The target is a Regulator of ribonuclease activity B domain-containing protein from Pseudomonadota.

Target sequence: MSLNLPLVDEARLAAEWEADKAVLANLAANGDVARIARPVDVSFKGSEKDFERVLTIASQFGFVELDREEDEDGDLFLFLECEQPVDEQSIRALTRKCLQIEILCGVEYDGWGCEARTGGVH

Starting nanobody (VHH), numbered sequentially like the target: EVQLVESGGGLVQPGRSLTLSCAASGFKSRITYTGWYRQAPGKQRELVAAIRGRKINYADSVKGRFTISRDNAKNSIYLQMNSLRPEDTALYYCAAWGIGRGGEWYWGQGTQVTVSS

Predicted starting complex, target first:
């Protein structure tokens, strides 16, 4: 079974790219080497029902379920994980995939994060 | 406001153990990672170990020797360091950071670990 991937609004992609640049800048400031593959986590806000829809398609985007959380306001979050580098091309592709999931499943993409991976150890 | 205070560093002989502690306060929503980084003289800061939820990640150089844990009741993060080697000598930082736009990163002041005979 293959997914029919929706078109993502380019203005939304541009807005997300500004936020993604800030995350990349913080990683670089902490010595990150963007080309090193590492676990990269993404977060979605939504309902339990919508999270079940996400999980039916997550593997096709390269994601596995990591955890679920509820915040102080009662909002629910689903965390997924994949292995990838965090260079600009990789992060642009990641954000597009997450916005496609947002559209397909009715969740709100809440961003990504990872550990910094340095190249200073030889 | 987030504050992280490390303790437990010191001078030890190779093969011995140390436990580092990090007292944490003021965590806000979207702070989803806690962990330890280290910086040796002349080198860049590197990840040692991190926790997010039930997932734990270690640098290859410390796997099997170091254990990270968290005690939510005490708001503390620990790094148990066994079988210490001279190359583990570094300033060890407790860190907390999150997922999302702008990615907030918080660092402690660091605690020195020196492994020498």
């Amino acid at each position: 079974m293959s997914l029919n991937l929706p078109l993502v609004d380019e203005a939304r992609l541009a807005a997300e790219w500004e936020a993604d640049k800030a995350v990349l800048a913080n990683l670089a400031a902490n010595g990150d080497v963007a080309r090193i593959a590492r676990p990269v986590d993404v977060s979605f806000k939504g309902s339990e029902k919508d999270f079940e829809r996400v999980l039916t398609i997550a593997s096709q985007f390269g994601f596995v379920e990591l955890d679920r959380e509820e915040d102080e306001d009662g909002d629910l979050f689903l965390f997924l994980e994949c292995e990838q580098p965090v260079d600009e091309q990789s992060i642009r592709a990641l954000t597009r995939k997450c916005l496609q999931i947002e559209i397909l499943c009715g969740v709100e993409y809440d961003g990504w994060g990872c550990e910094a991976r340095t190249g200073g150890v030889h | 406001e987030v504050q992280l205070v490390e303790s437990g560093g010191g001078l030890v002989q190779p093969g011995r153990s140390l436990t580092l502690s990090c007292a944490a306060s003021g965590f806000k929503s979207r702070i989803t990672y806690t962990g330890w980084y280290r910086q040796a003289p002349g080198k860049q800061r590197e990840l040692v170990a991190a926790i997010r939820g039930r997932k734990i990640n270690y640098a290859d150089s410390v796997k099997g020797r170091f254990t990270i844990s968290r005690d939510n009741a005490k708001n503390s993060i620990y790094l148990q360091m066994n079988s210490l080697r001279p190359e583990d000598t570094a300033l060890y930082y407790c860190a907390a950071w999150g997922i999302g736009r702008g990615g907030e990163w918080y660092w402690g002041q660091g605690t020195q670990v020196t492994v020498s005979s």

All structures and changes in binding described here are computational predictions, not measurements.

The first candidate carries W97F/I99M in the binder's CDR3. W97 hydrogen-bonds to the backbone of target C114 and rests on E115, while I99 lies against target D41, S43, F79 and W112. In silico the pair performs about as well as the starting design, which remains the baseline. F97 moves to target V23 and G113, and M99 keeps the isoleucine's partners and adds G111, so new packing may offset the lost bond.

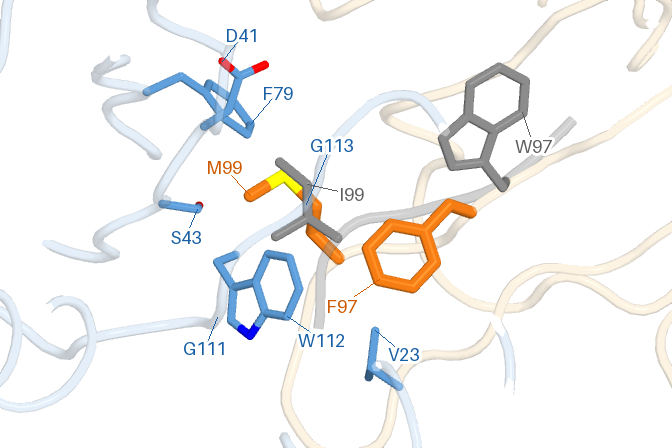
W97F/I99M near target V23, F79 and W112, with old side chains in gray, new ones in orange and target residues in blue. The close-ups each come from a single predicted structure, whose polar contacts are dashed; the discussion ignores those that don't recur across predictions.

G100D/W105E replaces a glycine whose backbone bonds to that of target W112 and a tryptophan lying against target N30 and A116. The candidate underperforms the baseline and cannot be placed reliably. Added negative charge plausibly suits this acidic target poorly.

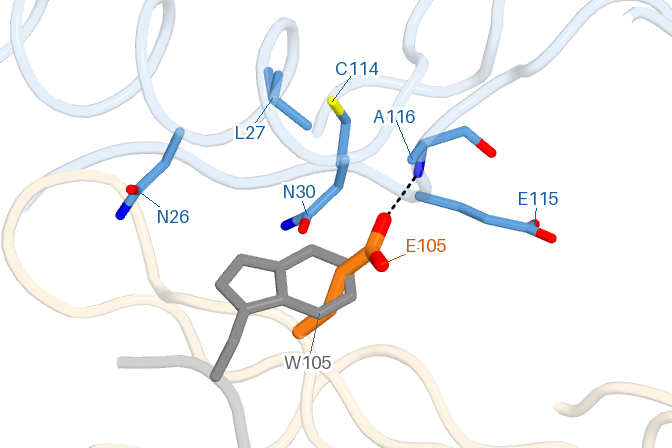
W105E beside target N26, N30 and A116.

In S29Y/R30N/R52D, the original serine grazes target E72, and the arginines form salt bridges with target D110 and D41, respectively. This combination underperforms by a wide margin. Its binding mode is uncertain, but removing both bridges and putting a carboxylate near target D41 is a likely cause.

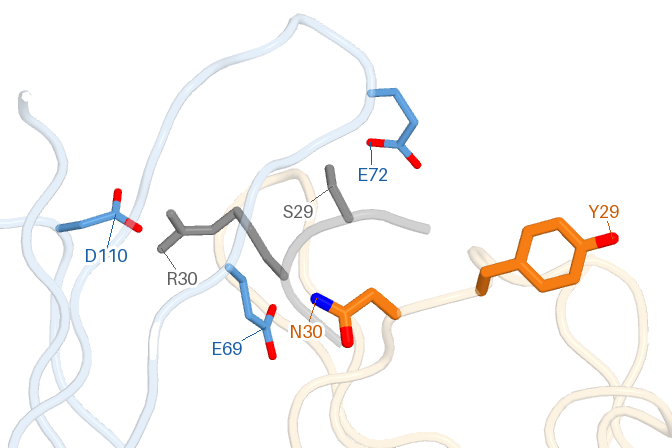
S29Y/R30N laid onto the earlier design's pose, near target E69, E72 and D110.

Y33L/W97N removes the tyrosine's hydrogen bond and packing with target D41, along with the tryptophan's bond to target C114. Predicted performance is essentially unchanged. L33 settles against target C114 and E115, while N97 makes little contact. New backbone bonds, from binder G100 to target D110 and binder W105 to target N26, may compensate.

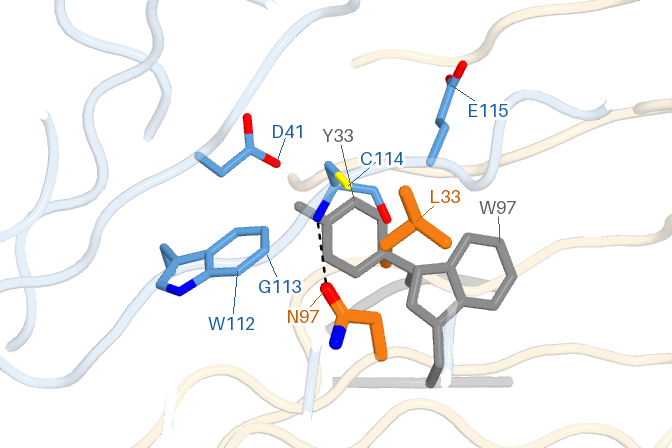
Y33L/W97N with target D41 and W112 through E115.

R52Q neutralizes the CDR2 arginine paired with target D41. The candidate is level with the baseline and is not kept. Glutamine still hydrogen-bonds to that aspartate, suggesting that a neutral donor can stand in for the charge in this background.

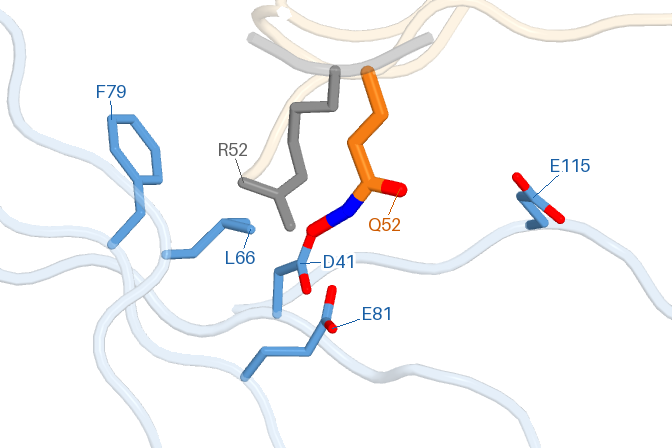
R52Q among target D41, L66 and E81.

G53Y/N57D/G103N alters a glycine that skims target D67, an asparagine bonded to target E115 and a glycine whose backbone bonds to target N26. The result roughly matches the baseline. Y53 covers target L66, D67 and F79, but D57 puts a negative charge beside target E115 and N103 loses the backbone bond. Gains and losses may cancel.

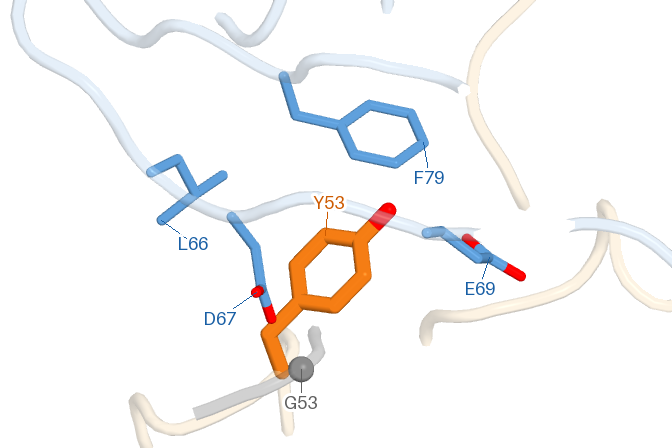
G53Y facing target L66, D67 and F79.

Y33N/R52K/G102S changes two binder residues that engage target D41, plus a glycine lightly contacting the target helix around V23. It underperforms in silico, with no dependable pose. A disturbed network around target D41 is one possible reason, although no edit is isolated.

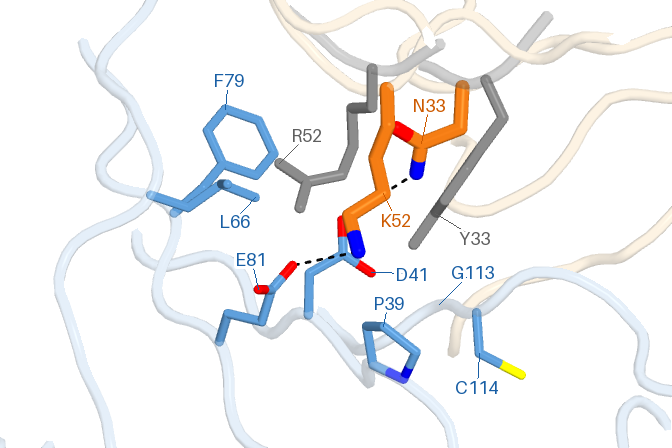
Y33N/R52K around target D41, E81 and G113.

S29R lengthens the CDR1 serine that only brushes target E72. This candidate outperforms the starting design and becomes the baseline. R29 forms a salt bridge with target E69 and lies against F77, so the gain probably comes from giving a nearly idle position both charge pairing and packing.

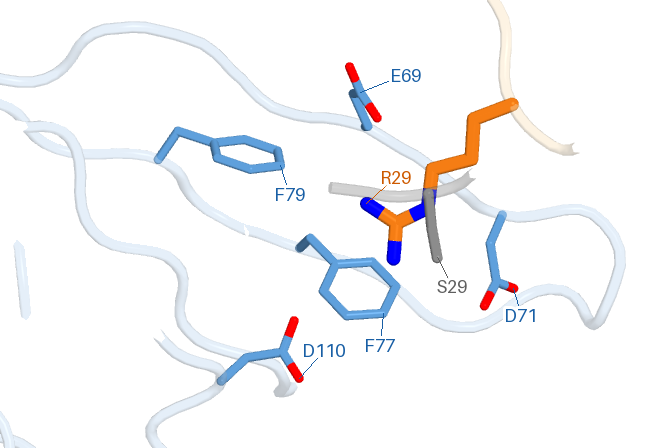
S29R near target E69 and F77, with the old binder laid onto the new pose.

R29T/G53F exchanges that arginine, with its contacts to target E69 and F77, and the glycine beside target D67. The pair outperforms the baseline, and both edits are carried forward. T29 meets target D71 and E72, F53 spreads over target L66, D67 and F79, and binder G102 gains a backbone bond to target N26. Covering a partly hydrophobic patch with a ring is a plausible benefit. The earlier tyrosine reaches the same patch, where its companion edits may mask a gain.

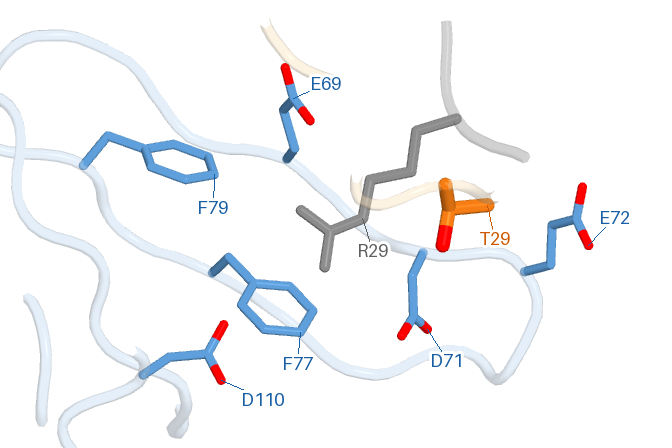
R29T beside target E69, D71, E72 and F77.

G102W/W105L affects the glycine now bonded to target N26 and the tryptophan resting on target N26 and N30. There is no clear computed change, and the baseline stands. W102 contacts target A19 and A22, while L105 stays against target N30 and bonds to N26 through its backbone. These contacts may balance hydrogen bonds lost at binder positions 57, 102 and 103.

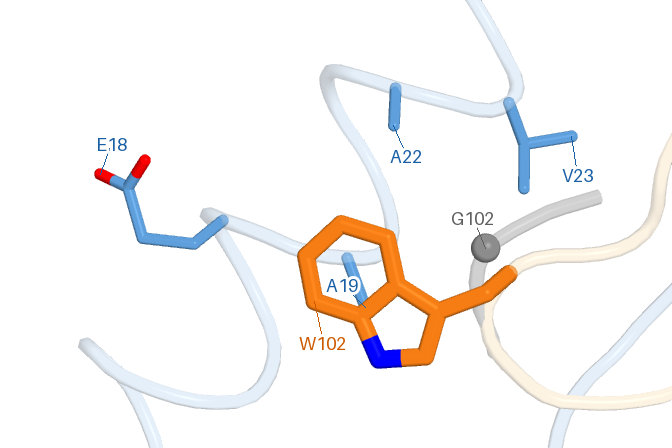
G102W alongside target A19, A22 and V23.

Y33N/R52H replaces a tyrosine bonded to target D41 and the G113 backbone, and an arginine that now bridges target D41 and E81. The candidate underperforms. N33 has no stable partner, and H52 hydrogen-bonds to target D41 but forms neither salt bridge. The shorter side chains appear unable to span this site as fully.

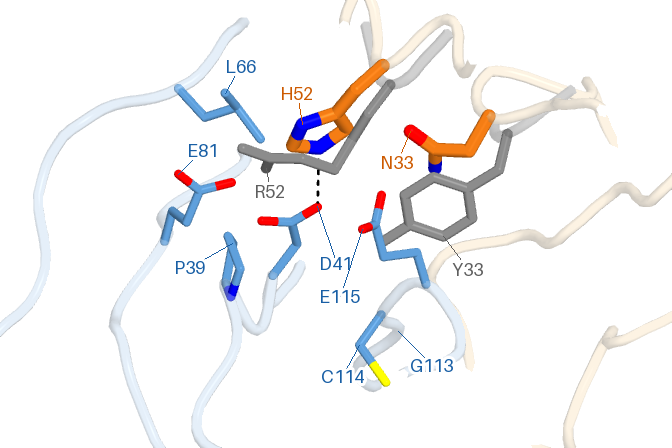
Y33N/R52H near target D41, L66, E81 and G113.

In T29A/N57I/G100L, the threonine contacts target D71 and E72, the asparagine bonds to target E115, and the glycine sits loosely by target D110 through W112. The candidate underperforms severely, and its placement is unresolved. Losing a polar partner for target E115 or crowding the CDR3 loop could each contribute.

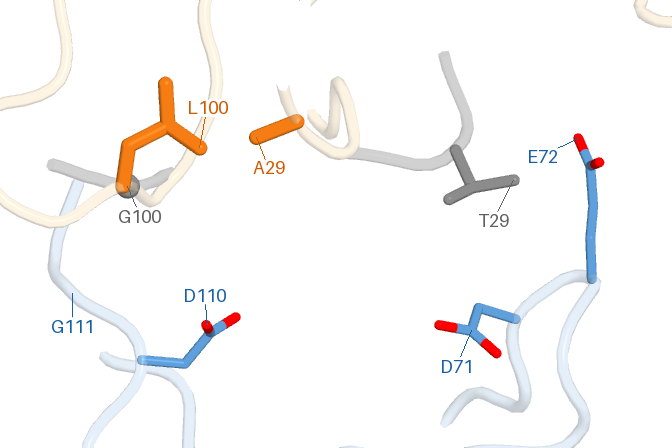
T29A/G100L with target D71, E72, D110 and G111.

R52V/F53I/G100Y edits the same glycine, together with the arginine bridging target D41 and E81 and the ring over target L66, D67 and F79. In silico it underperforms heavily. No trustworthy pose emerges, so lost charge pairing, poorer packing and a crowded loop remain conjectures.

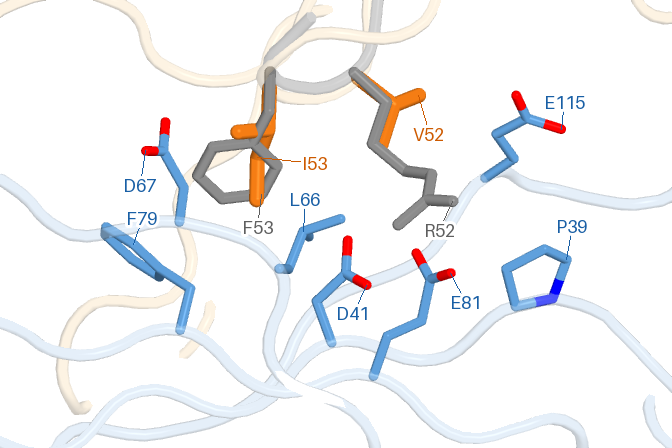
R52V/F53I among target D41, L66, F79 and E81.

R52K/I99F/R101K again changes the arginine at target D41 and E81. Binder I99 lies on target D41, F79, G111 and W112, while binder R101 pairs with target E16, contacts A19 and bonds to the Y109 backbone. The candidate greatly underperforms. Both lysines keep their salt bridges and F99 packs broadly, but K101 loses target A19 and Y109, and binder K55, N57 and G102 lose polar contacts. Charge alone seems insufficient, or the larger ring may displace its neighbors.

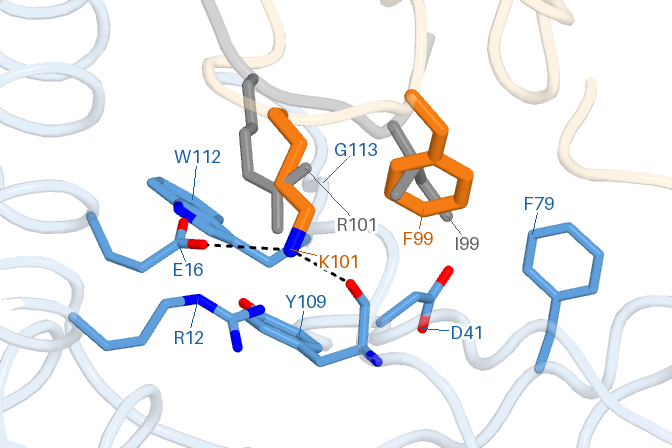
I99F/R101K near target E16, F79, Y109 and W112.

F53Q/I99L alters two hydrophobic binder residues that share target F79. It underperforms the baseline by a large margin. Q53 retains the ring's partners and L99 most of the isoleucine's, while binder G102 and G103 lose their bonds to target N26. The contacts explain the size of the drop poorly, though a polar amide may be an inferior cover for target L66 and F79.

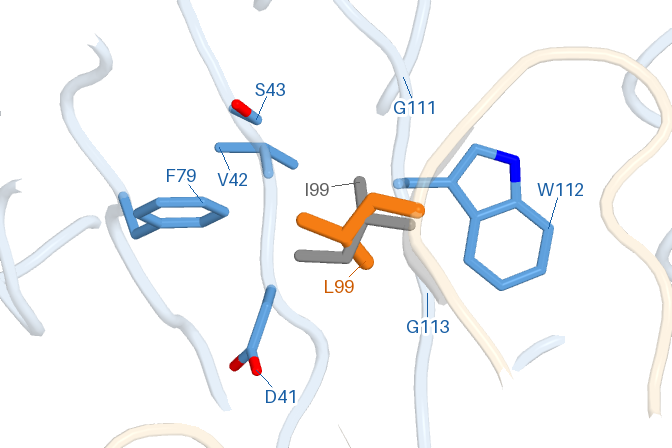
I99L against target D41, F79 and W112.

Y33H alone replaces the tyrosine that bonds to target D41 and both bonds to and rests on G113. The edit underperforms in silico. Histidine keeps the bond to target D41 but no longer reaches G113, which probably accounts for the cost in this background.

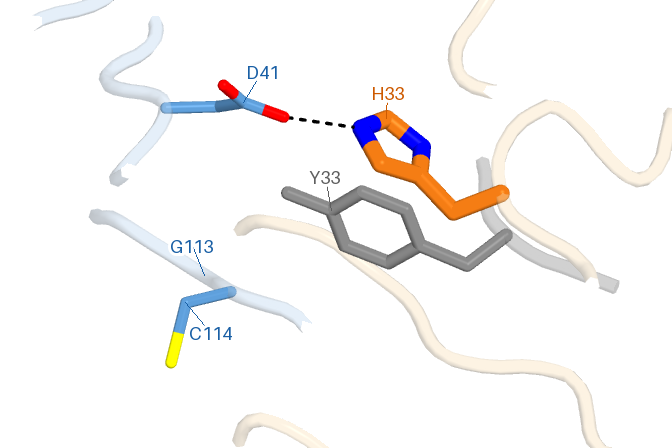
Y33H beside target D41, G113 and C114.

F53T/W105T substitutes threonine for the ring on target L66, D67 and F79 and for the ring on target N26 and N30. This candidate strongly underperforms. T53 bonds to target D67 but leaves L66 and F79, and T105 makes only a backbone bond to target N26. The new hydrogen bonds apparently cannot replace the lost packing.

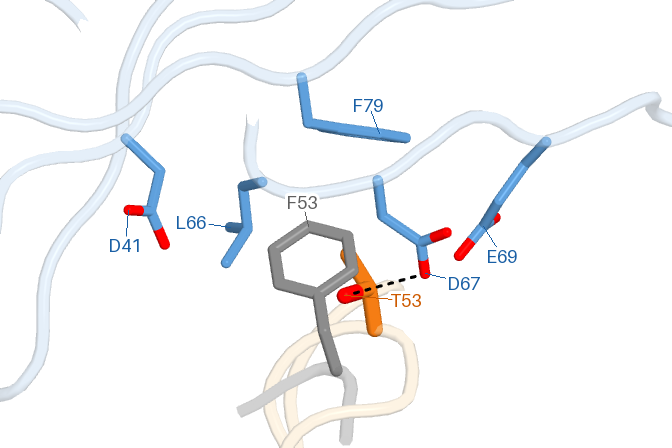
F53T facing target L66, D67 and F79.

Y33H/R54K/W97F changes the tyrosine at target D41 and G113, the arginine paired with target D67, and the tryptophan bonded to the target C114 backbone. The candidate outperforms by a wide margin and becomes the baseline. H33 bonds to target D41 and now nestles against D41, G113 and C114. K54 preserves the salt bridge, F97 lies on target W112 and G113, and binder Y37 engages target A116. Because Y33H alone is unfavorable and W97F is neutral alongside I99M, the benefit seems to depend on context. The two smaller rings may fit the target strand better together, although a contribution from K54 cannot be excluded.

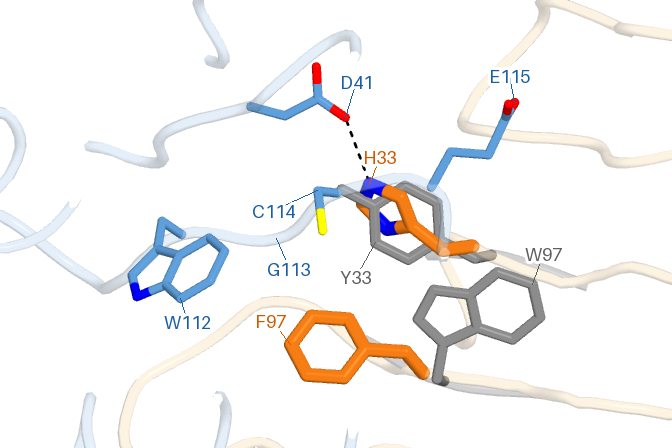
Y33H/W97F along target D41, W112, G113 and C114.

K54N/F97V/R101K replaces the lysine paired with target D67, the ring on target W112 and G113, and the arginine that pairs with target E16 and shares a backbone bond with D110. It underperforms sharply in silico. N54 has no lasting contact, V97 only grazes target C114, and K101 scarcely reaches target D110. The combined loss of salt bridges and packing is the likely cause.

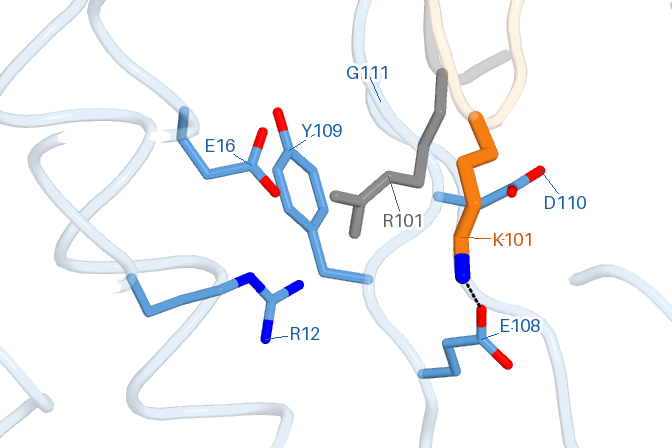
R101K near target E16, Y109 and D110.

The best design overall carries S29T/Y33H/G53F/R54K/W97F. It far outperforms the starting nanobody in silico, and its interface is predicted with confidence.

Final sequence: EVQLVESGGGLVQPGRSLTLSCAASGFKTRITHTGWYRQAPGKQRELVAAIRFKKINYADSVKGRFTISRDNAKNSIYLQMNSLRPEDTALYYCAAFGIGRGGEWYWGQGTQVTVSS

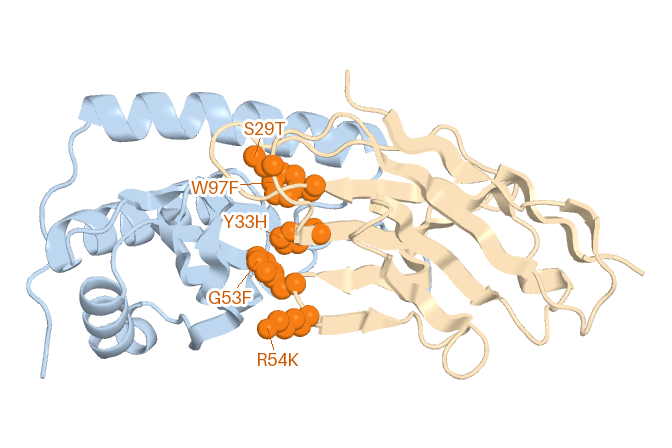
The final complex, with the target in pale blue, the binder in pale orange and side chains that differ from the start as orange spheres.

The predictions favor a binder that covers the target's exposed strands with hydrophobic side chains and meets the surrounding acids with positive charges or hydrogen-bond donors. The preferred packing comes from an aromatic ring at binder position 53 over target L66 and F79, isoleucine at 99 against target F79 and W112, and phenylalanine at 97 on target W112 and G113. Methionine appears tolerated at 99, whereas leucine and phenylalanine occur there only in much weaker combinations. Histidine at 33 is favored as a partner for target D41 when accompanied by binder K54 and F97, but tyrosine does better without them.

Around this core, binder R52 pairs with target D41 and E81, although glutamine is tolerated in the starting background. Binder R30, K54, K55 and R101 pair with target E69, D67, E81 and E16, respectively, and binder N57 offers target E115 a neutral hydrogen bond. A sizable hydrophobic residue at binder position 105, tryptophan or leucine, suits the target helix around N26, while framework residues including Y37, R45 and L47 hold the target's tail from A116 to H122.

The predictions disfavor adding acids near the target's carboxylates, putting asparagine at binder position 33, giving up the ring at 53, and replacing glycine at 100. These cautions all come from candidates with several edits, so they apply more firmly to those combinations than to any single residue.